User: What surface does the binder cover on this bacterial DUF3024 domain-containing protein?
The target is: MAVYKGIYGHQRYVPCDMITRCYEPREEKVAFTEIETHKIRKLVGMLCQKRSPEHIRDKLRCEYRIQNQDVIIFEVRPQWNNPSEETWAPFAKLKFIRSKNHWRLFWQRADMKWHKYGPLDSSRSLEELVAEIDADTHGCFFG
The starting binder, an 87-residue minibinder, is: DEEKELKKIIKKFEKVFDKIVKAFKKNKNNKEKREKIYKKFKSLFREFLILLATIPLSSVPPSNKKELEKLYNKLEKFRKKFYKWDQ

Advisor: It covers a patch made mostly of strands and loops, using its second and third helices. The target offers charged groups there, including Glu75, Arg77 and Arg109, among hydrophobic side chains such as Ile56, Leu60, Trp80, Trp107, Met112 and Phe142. All structures and binding effects here come from a model, with nothing measured in the laboratory.

User: What does Glu76Asp do in the binder's third helix?

Advisor: Predicted binding stays about the same. Glu76 forms a salt bridge with the target's Arg77, whereas the shorter aspartate only grazes it. Since the negative charge remains, this suggests that the exact bridge is dispensable. The starting binder is still the best design so far.

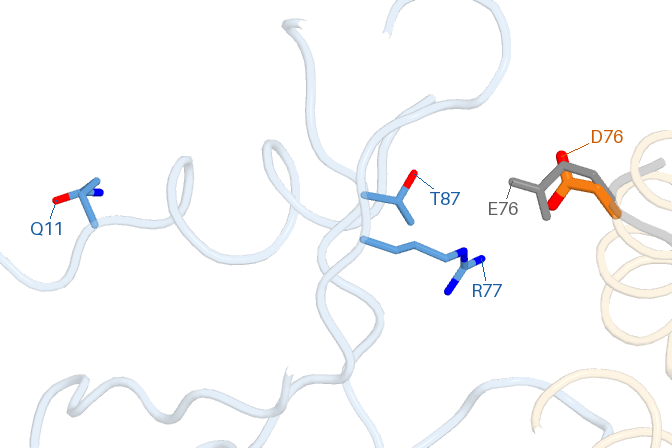
Glu76Asp near the target's Gln11, Arg77 and Thr87, with the old side chain gray, the new one orange and target residues blue. Here and below, any dashes link polar atoms that lie close in one sampled model; the discussion ignores those that don't recur across predictions.

User: How about Arg46Ile, in the second helix?

Advisor: This is predicted to impair binding severely. Arg46 pairs with the target's Glu75 and lies against Phe142, despite the like charge of the target's Arg51 nearby. With isoleucine, the model cannot place the binder reliably. A short, branched hydrocarbon probably lacks both the reach and the charge this spot needs, so Arg46 stays.

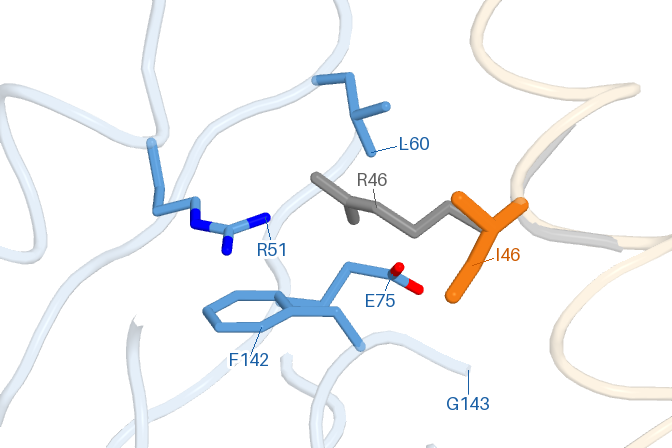
Arg46Ile laid onto the earlier design's pose, with the target's Arg51, Glu75 and Phe142.

User: And Leu52Met, further along that helix?

Advisor: The mutant is predicted to bind about as well, and is not adopted. Leucine and methionine both rest against the target's Trp80. Its broad indole ring seems content with either of these similarly sized hydrophobic neighbours.

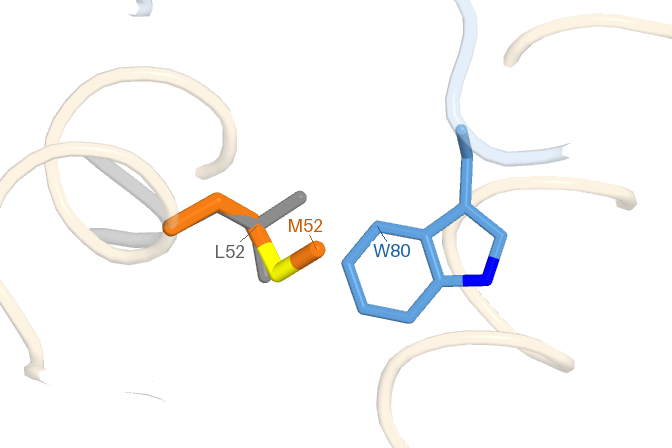
Leu52Met beside the target's Trp80.

User: What happens with Tyr83Leu, late in the third helix?

Advisor: There is little change in predicted binding. Tyr83 touches the target's Met112, and leucine keeps that contact. Some nonpolar surface is apparently enough here, without a ring or hydroxyl. With no gain, the tyrosine remains.

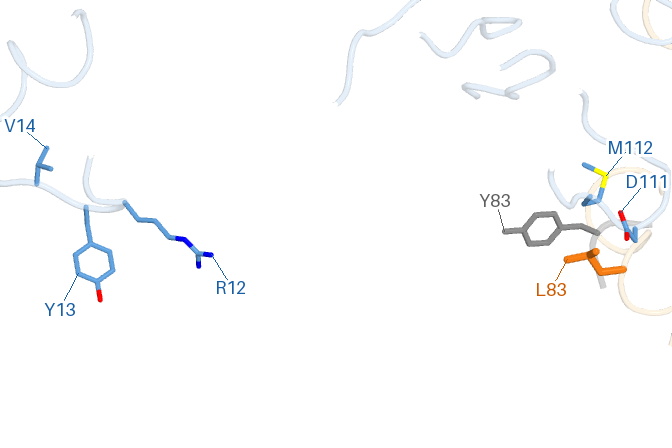
Tyr83Leu with target residues including Asp111 and Met112.

User: Back at position 76, what about Glu76Arg?

Advisor: Arginine is predicted to impair binding greatly. The salt bridge from Glu76 to the target's Arg77 becomes impossible, and no dependable binding arrangement emerges. Because aspartate is tolerated with hardly any contact, losing the bridge is unlikely to be the whole cause. More plausibly, the long positive side chain repels or crowds Arg77. Glu76 is retained.

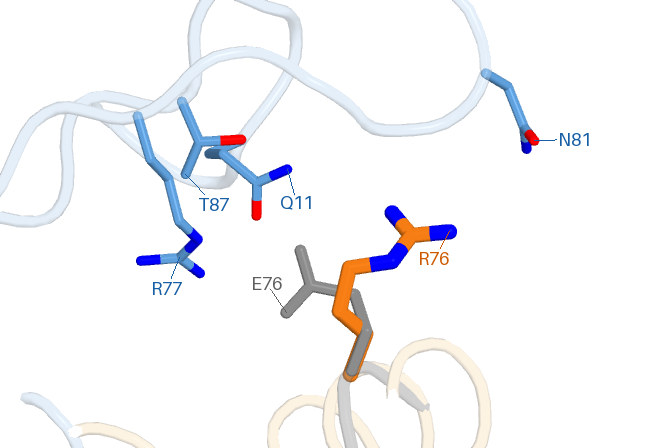
Glu76Arg superimposed on the earlier design's pose, near the target's Arg77, Asn81 and Thr87.

User: How does Trp85Ala fare, near the binder's C-terminus?

Advisor: It is predicted to improve binding. Neither tryptophan nor alanine makes a lasting contact with the target, so the contacts do not explain the gain. Alanine favors helices and might steady the end of the third one, but that is a guess. This mutant becomes the best design so far, and the next edits build on it.

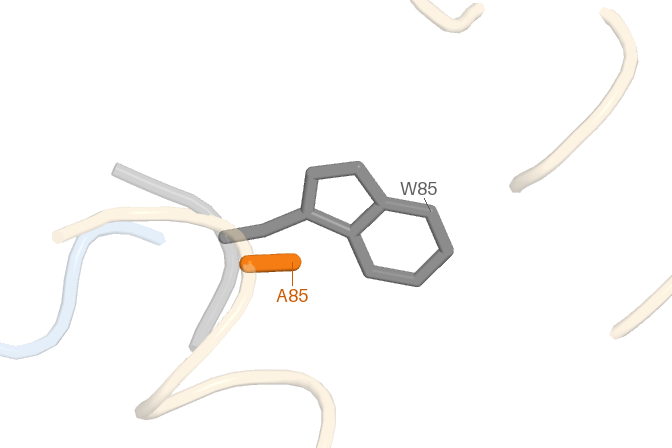
Trp85Ala, with no target residue close enough to be drawn.

User: What does Leu49Asn do in the second helix?

Advisor: The edit is predicted to impair binding and is dropped. Leu49 nestles against the target's Leu60 and Arg77, and asparagine still touches both. The likely difference is chemical: leucine suits the hydrocarbon of Leu60 and the arginine's stem, while a polar amide gives up water there with no evident hydrogen bond in return.

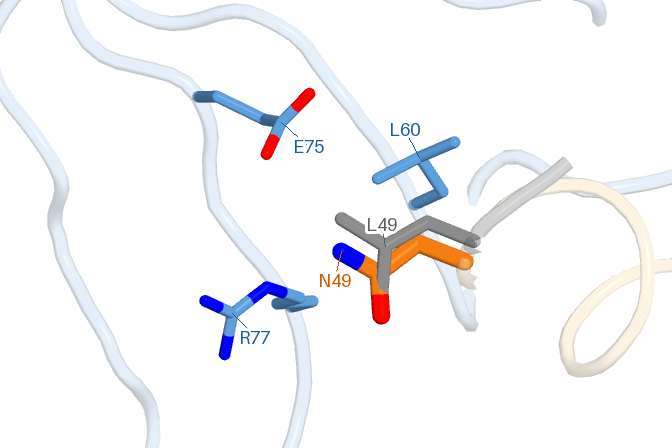
Leu49Asn among the target's Leu60, Glu75 and Arg77.

User: And Tyr72Asp, in the third helix?

Advisor: Aspartate is predicted to impair binding relative to the best design so far. Tyr72 lies against the target's Trp80. Asp72 keeps touching that residue, hydrogen bonds to it and forms a salt bridge with Arg77. The binder's Leu68 also reaches Trp80, and its Arg79 pairs with the target's Glu75.

Elsewhere, though, the binder's Glu35 loses its hydrogen bond to the backbone of Ala110, Tyr38 leaves Met112, and Phe45 leaves Arg77. The binder seems to shift, and the new polar contacts may not repay those losses or the missing aromatic ring. Tyr72 stays.

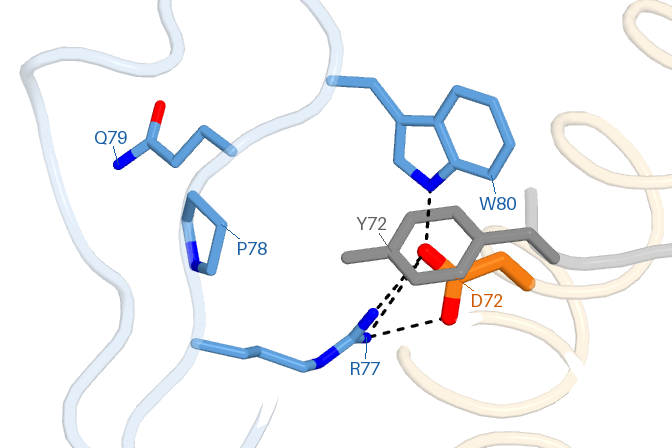
Tyr72Asp next to the target's Arg77, Pro78, Gln79 and Trp80.

User: What about Asp86Leu, at the end of that helix?

Advisor: That mutant is predicted to impair binding. In the best design so far, Asp86 touches the target's Asp111 and hydrogen bonds to its backbone. Leucine contacts Ala110 and Asp111, but its side chain cannot hydrogen bond. The binder's Arg46 also moves away from the target's like-charged Arg51, evidently without making up the difference. This loop may prefer a polar partner, and leucine is not kept.

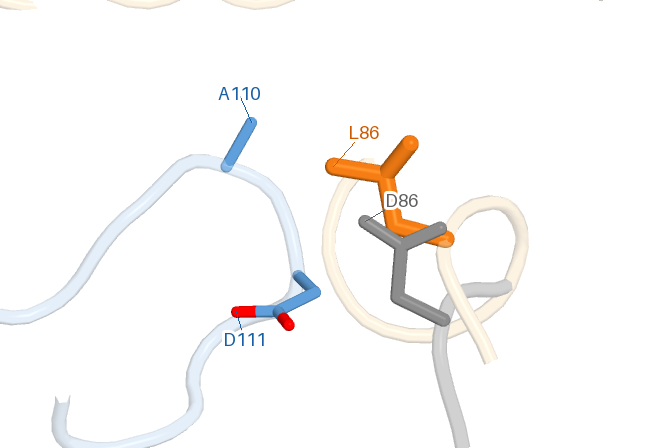
Asp86Leu beside the target's Ala110 and Asp111.

User: How does Glu35Lys turn out, early in the second helix?

Advisor: Reversing this charge is predicted to impair binding sharply. Glu35 sits against the target's Trp107 and Arg109, forms a salt bridge with Arg109 and accepts a hydrogen bond from the backbone of Ala110. The lysine mutant has no trustworthy modelled position on the target. Lysine's amine can replace neither polar interaction and would probably repel Arg109, so glutamate remains.

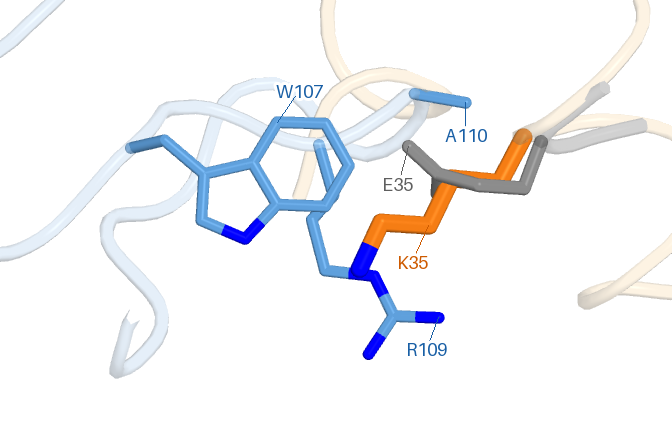
Glu35Lys overlaid on the earlier design's pose, with the target's Trp107, Arg109 and Ala110.

User: What if position 86 takes a different edit, Asp86Arg?

Advisor: Here the edit is predicted to improve binding. Where aspartate engages only the target's Asp111, arginine extends along Asp111, Met112 and Lys113 and hydrogen bonds to the backbone of Met112. Taken with the leucine result, this suggests that reach combined with a polar tip suits the site. Removing a negative charge beside Asp111 may help, although leucine does that too and fares poorly. The best design so far is now Trp85Ala+Asp86Arg.

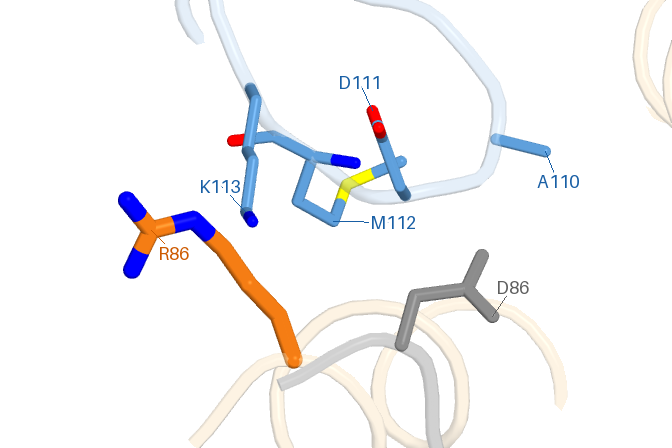
Asp86Arg alongside the target's Ala110, Asp111, Met112 and Lys113.

User: What is the effect of Thr54Leu, at the end of the second helix?

Advisor: Leucine is predicted to impair binding. Thr54 only brushes the target's Ile56, while leucine settles against it. That added hydrophobic contact looks favorable, so the contacts leave the result unexplained. Threonine is kept.

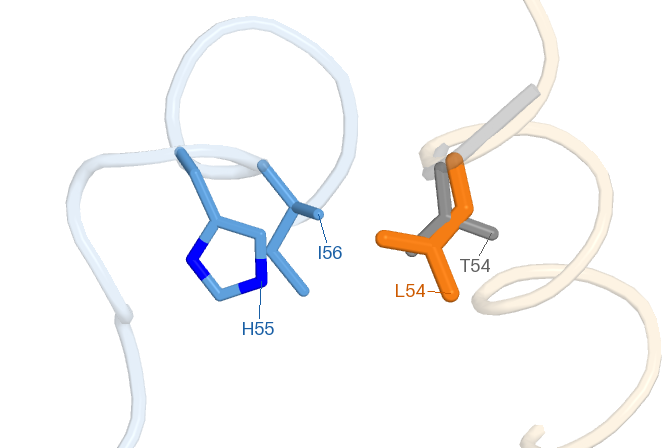
Thr54Leu near the target's His55 and Ile56.

User: And Phe82Trp, in the third helix?

Advisor: It is predicted to impair binding by a wide margin. Phe82 fits against the target's Ala110 and Met112. Tryptophan holds on to Ala110 but loses Met112, while the binder's Tyr83 picks up a contact with Asp111. The larger ring probably cannot occupy the same space, so Phe82 stays.

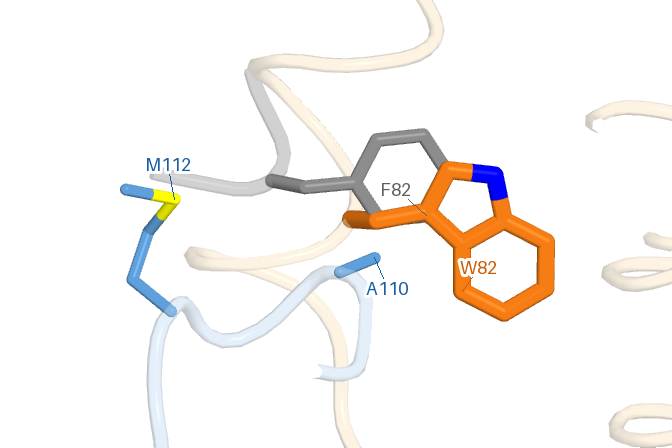
Phe82Trp with the target's Ala110 and Met112.

User: What does Ala53Ser do in the second helix?

Advisor: This edit is predicted to impair binding drastically. Ala53 tucks against the target's Ile56 and Lys59, and with serine the model finds no convincing placement for the binder. The added hydroxyl may be poorly accommodated in a snug, nonpolar spot, and serine is also less favorable in a helix. Alanine is retained.

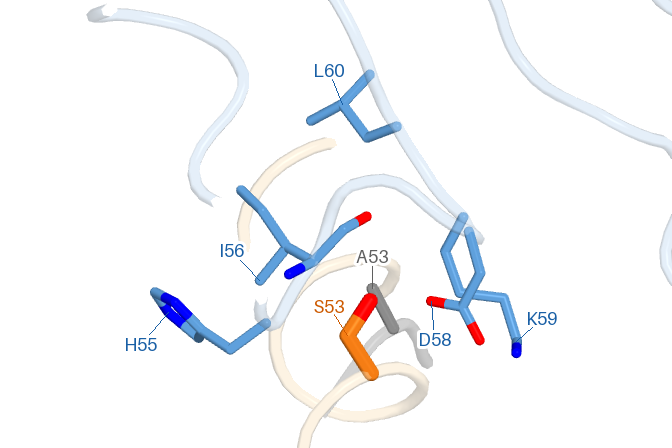
Ala53Ser placed against the target's loop containing Ile56, Lys59 and Leu60.

User: How about Lys25Ala, in the first helix?

Advisor: The mutant is predicted to improve binding. Position 25 has no persistent target contact with either side chain, so the interface supplies no explanation. A steadier helix or a lower positive charge on the binder could contribute. Lys25Ala joins the best design so far.

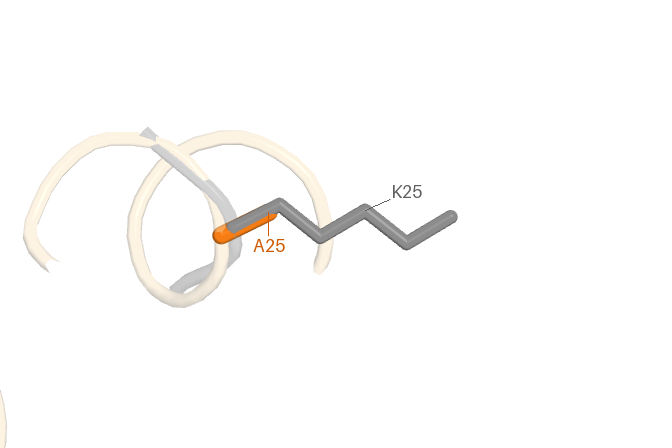
Lys25Ala, with no target residue near enough to show.

User: What does Leu49Asn do on this updated background?

Advisor: This time it is predicted to impair binding heavily. Leu49 contacts the target's Leu60 and Arg77, but asparagine now keeps only Arg77. The binder's Glu76 also loses its salt bridge to Arg77, and Phe82 loses Met112. The disturbance spreads further than before, and both results point to a need for hydrophobic packing here. Leu49 stays.

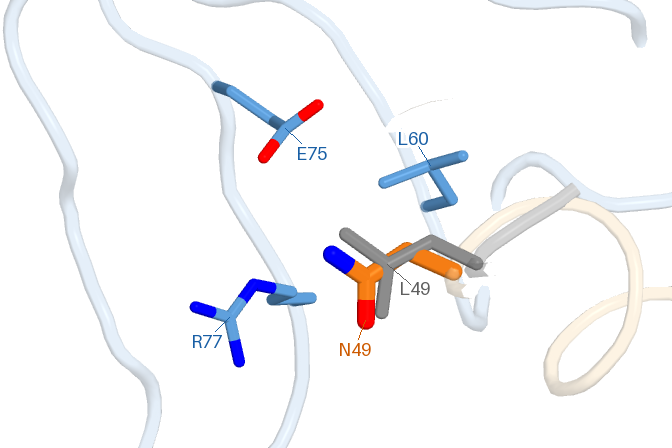
Leu49Asn on the updated binder, with the target's Leu60, Glu75 and Arg77.

User: Which design comes out best overall?

Advisor: It is Lys25Ala+Trp85Ala+Asp86Arg, which is predicted to bind far better than the starting binder and has a confidently modelled interface. In that model, Arg86 still lies along the target's Asp111, Met112 and Lys113, although its backbone hydrogen bond no longer appears.
Its sequence is: DEEKELKKIIKKFEKVFDKIVKAFAKNKNNKEKREKIYKKFKSLFREFLILLATIPLSSVPPSNKKELEKLYNKLEKFRKKFYKARQ

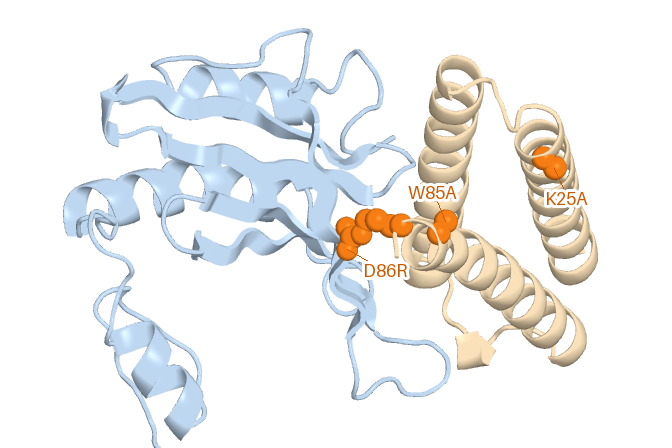
The whole final complex, with the target pale blue, the binder pale orange and side chains that differ from the start as orange spheres.

User: So what does this target want from a binder?

Advisor: The predictions favor matched charges around a closely fitted hydrophobic surface. Binder position 35 suits glutamate, facing the target's Arg109 and the Ala110 backbone, and position 46 suits arginine, reaching Glu75 and Phe142. Position 76 takes either acidic residue near Arg77. At 86, the long, polar arginine is preferred along the target's Asp111 to Lys113.

For packing, they favor binder Leu49 against the target's Leu60 and Arg77, a small Ala53 against Ile56 and Lys59, Tyr72 against Trp80, and Phe82 against Ala110 and Met112. Positions 52 and 83 each tolerate the alternative hydrophobic residue tried. Away from the interface, alanine is favored at 25 and 85, for uncertain reasons.

The predictions argue against positive charge at 35 or 76, isoleucine at 46, polar replacements at 49 or 53, aspartate at 72, a larger ring at 82, and leucine at 54 or 86. They favor side chains whose size and chemistry fit the site, since extra contacts alone can accompany weaker predicted binding.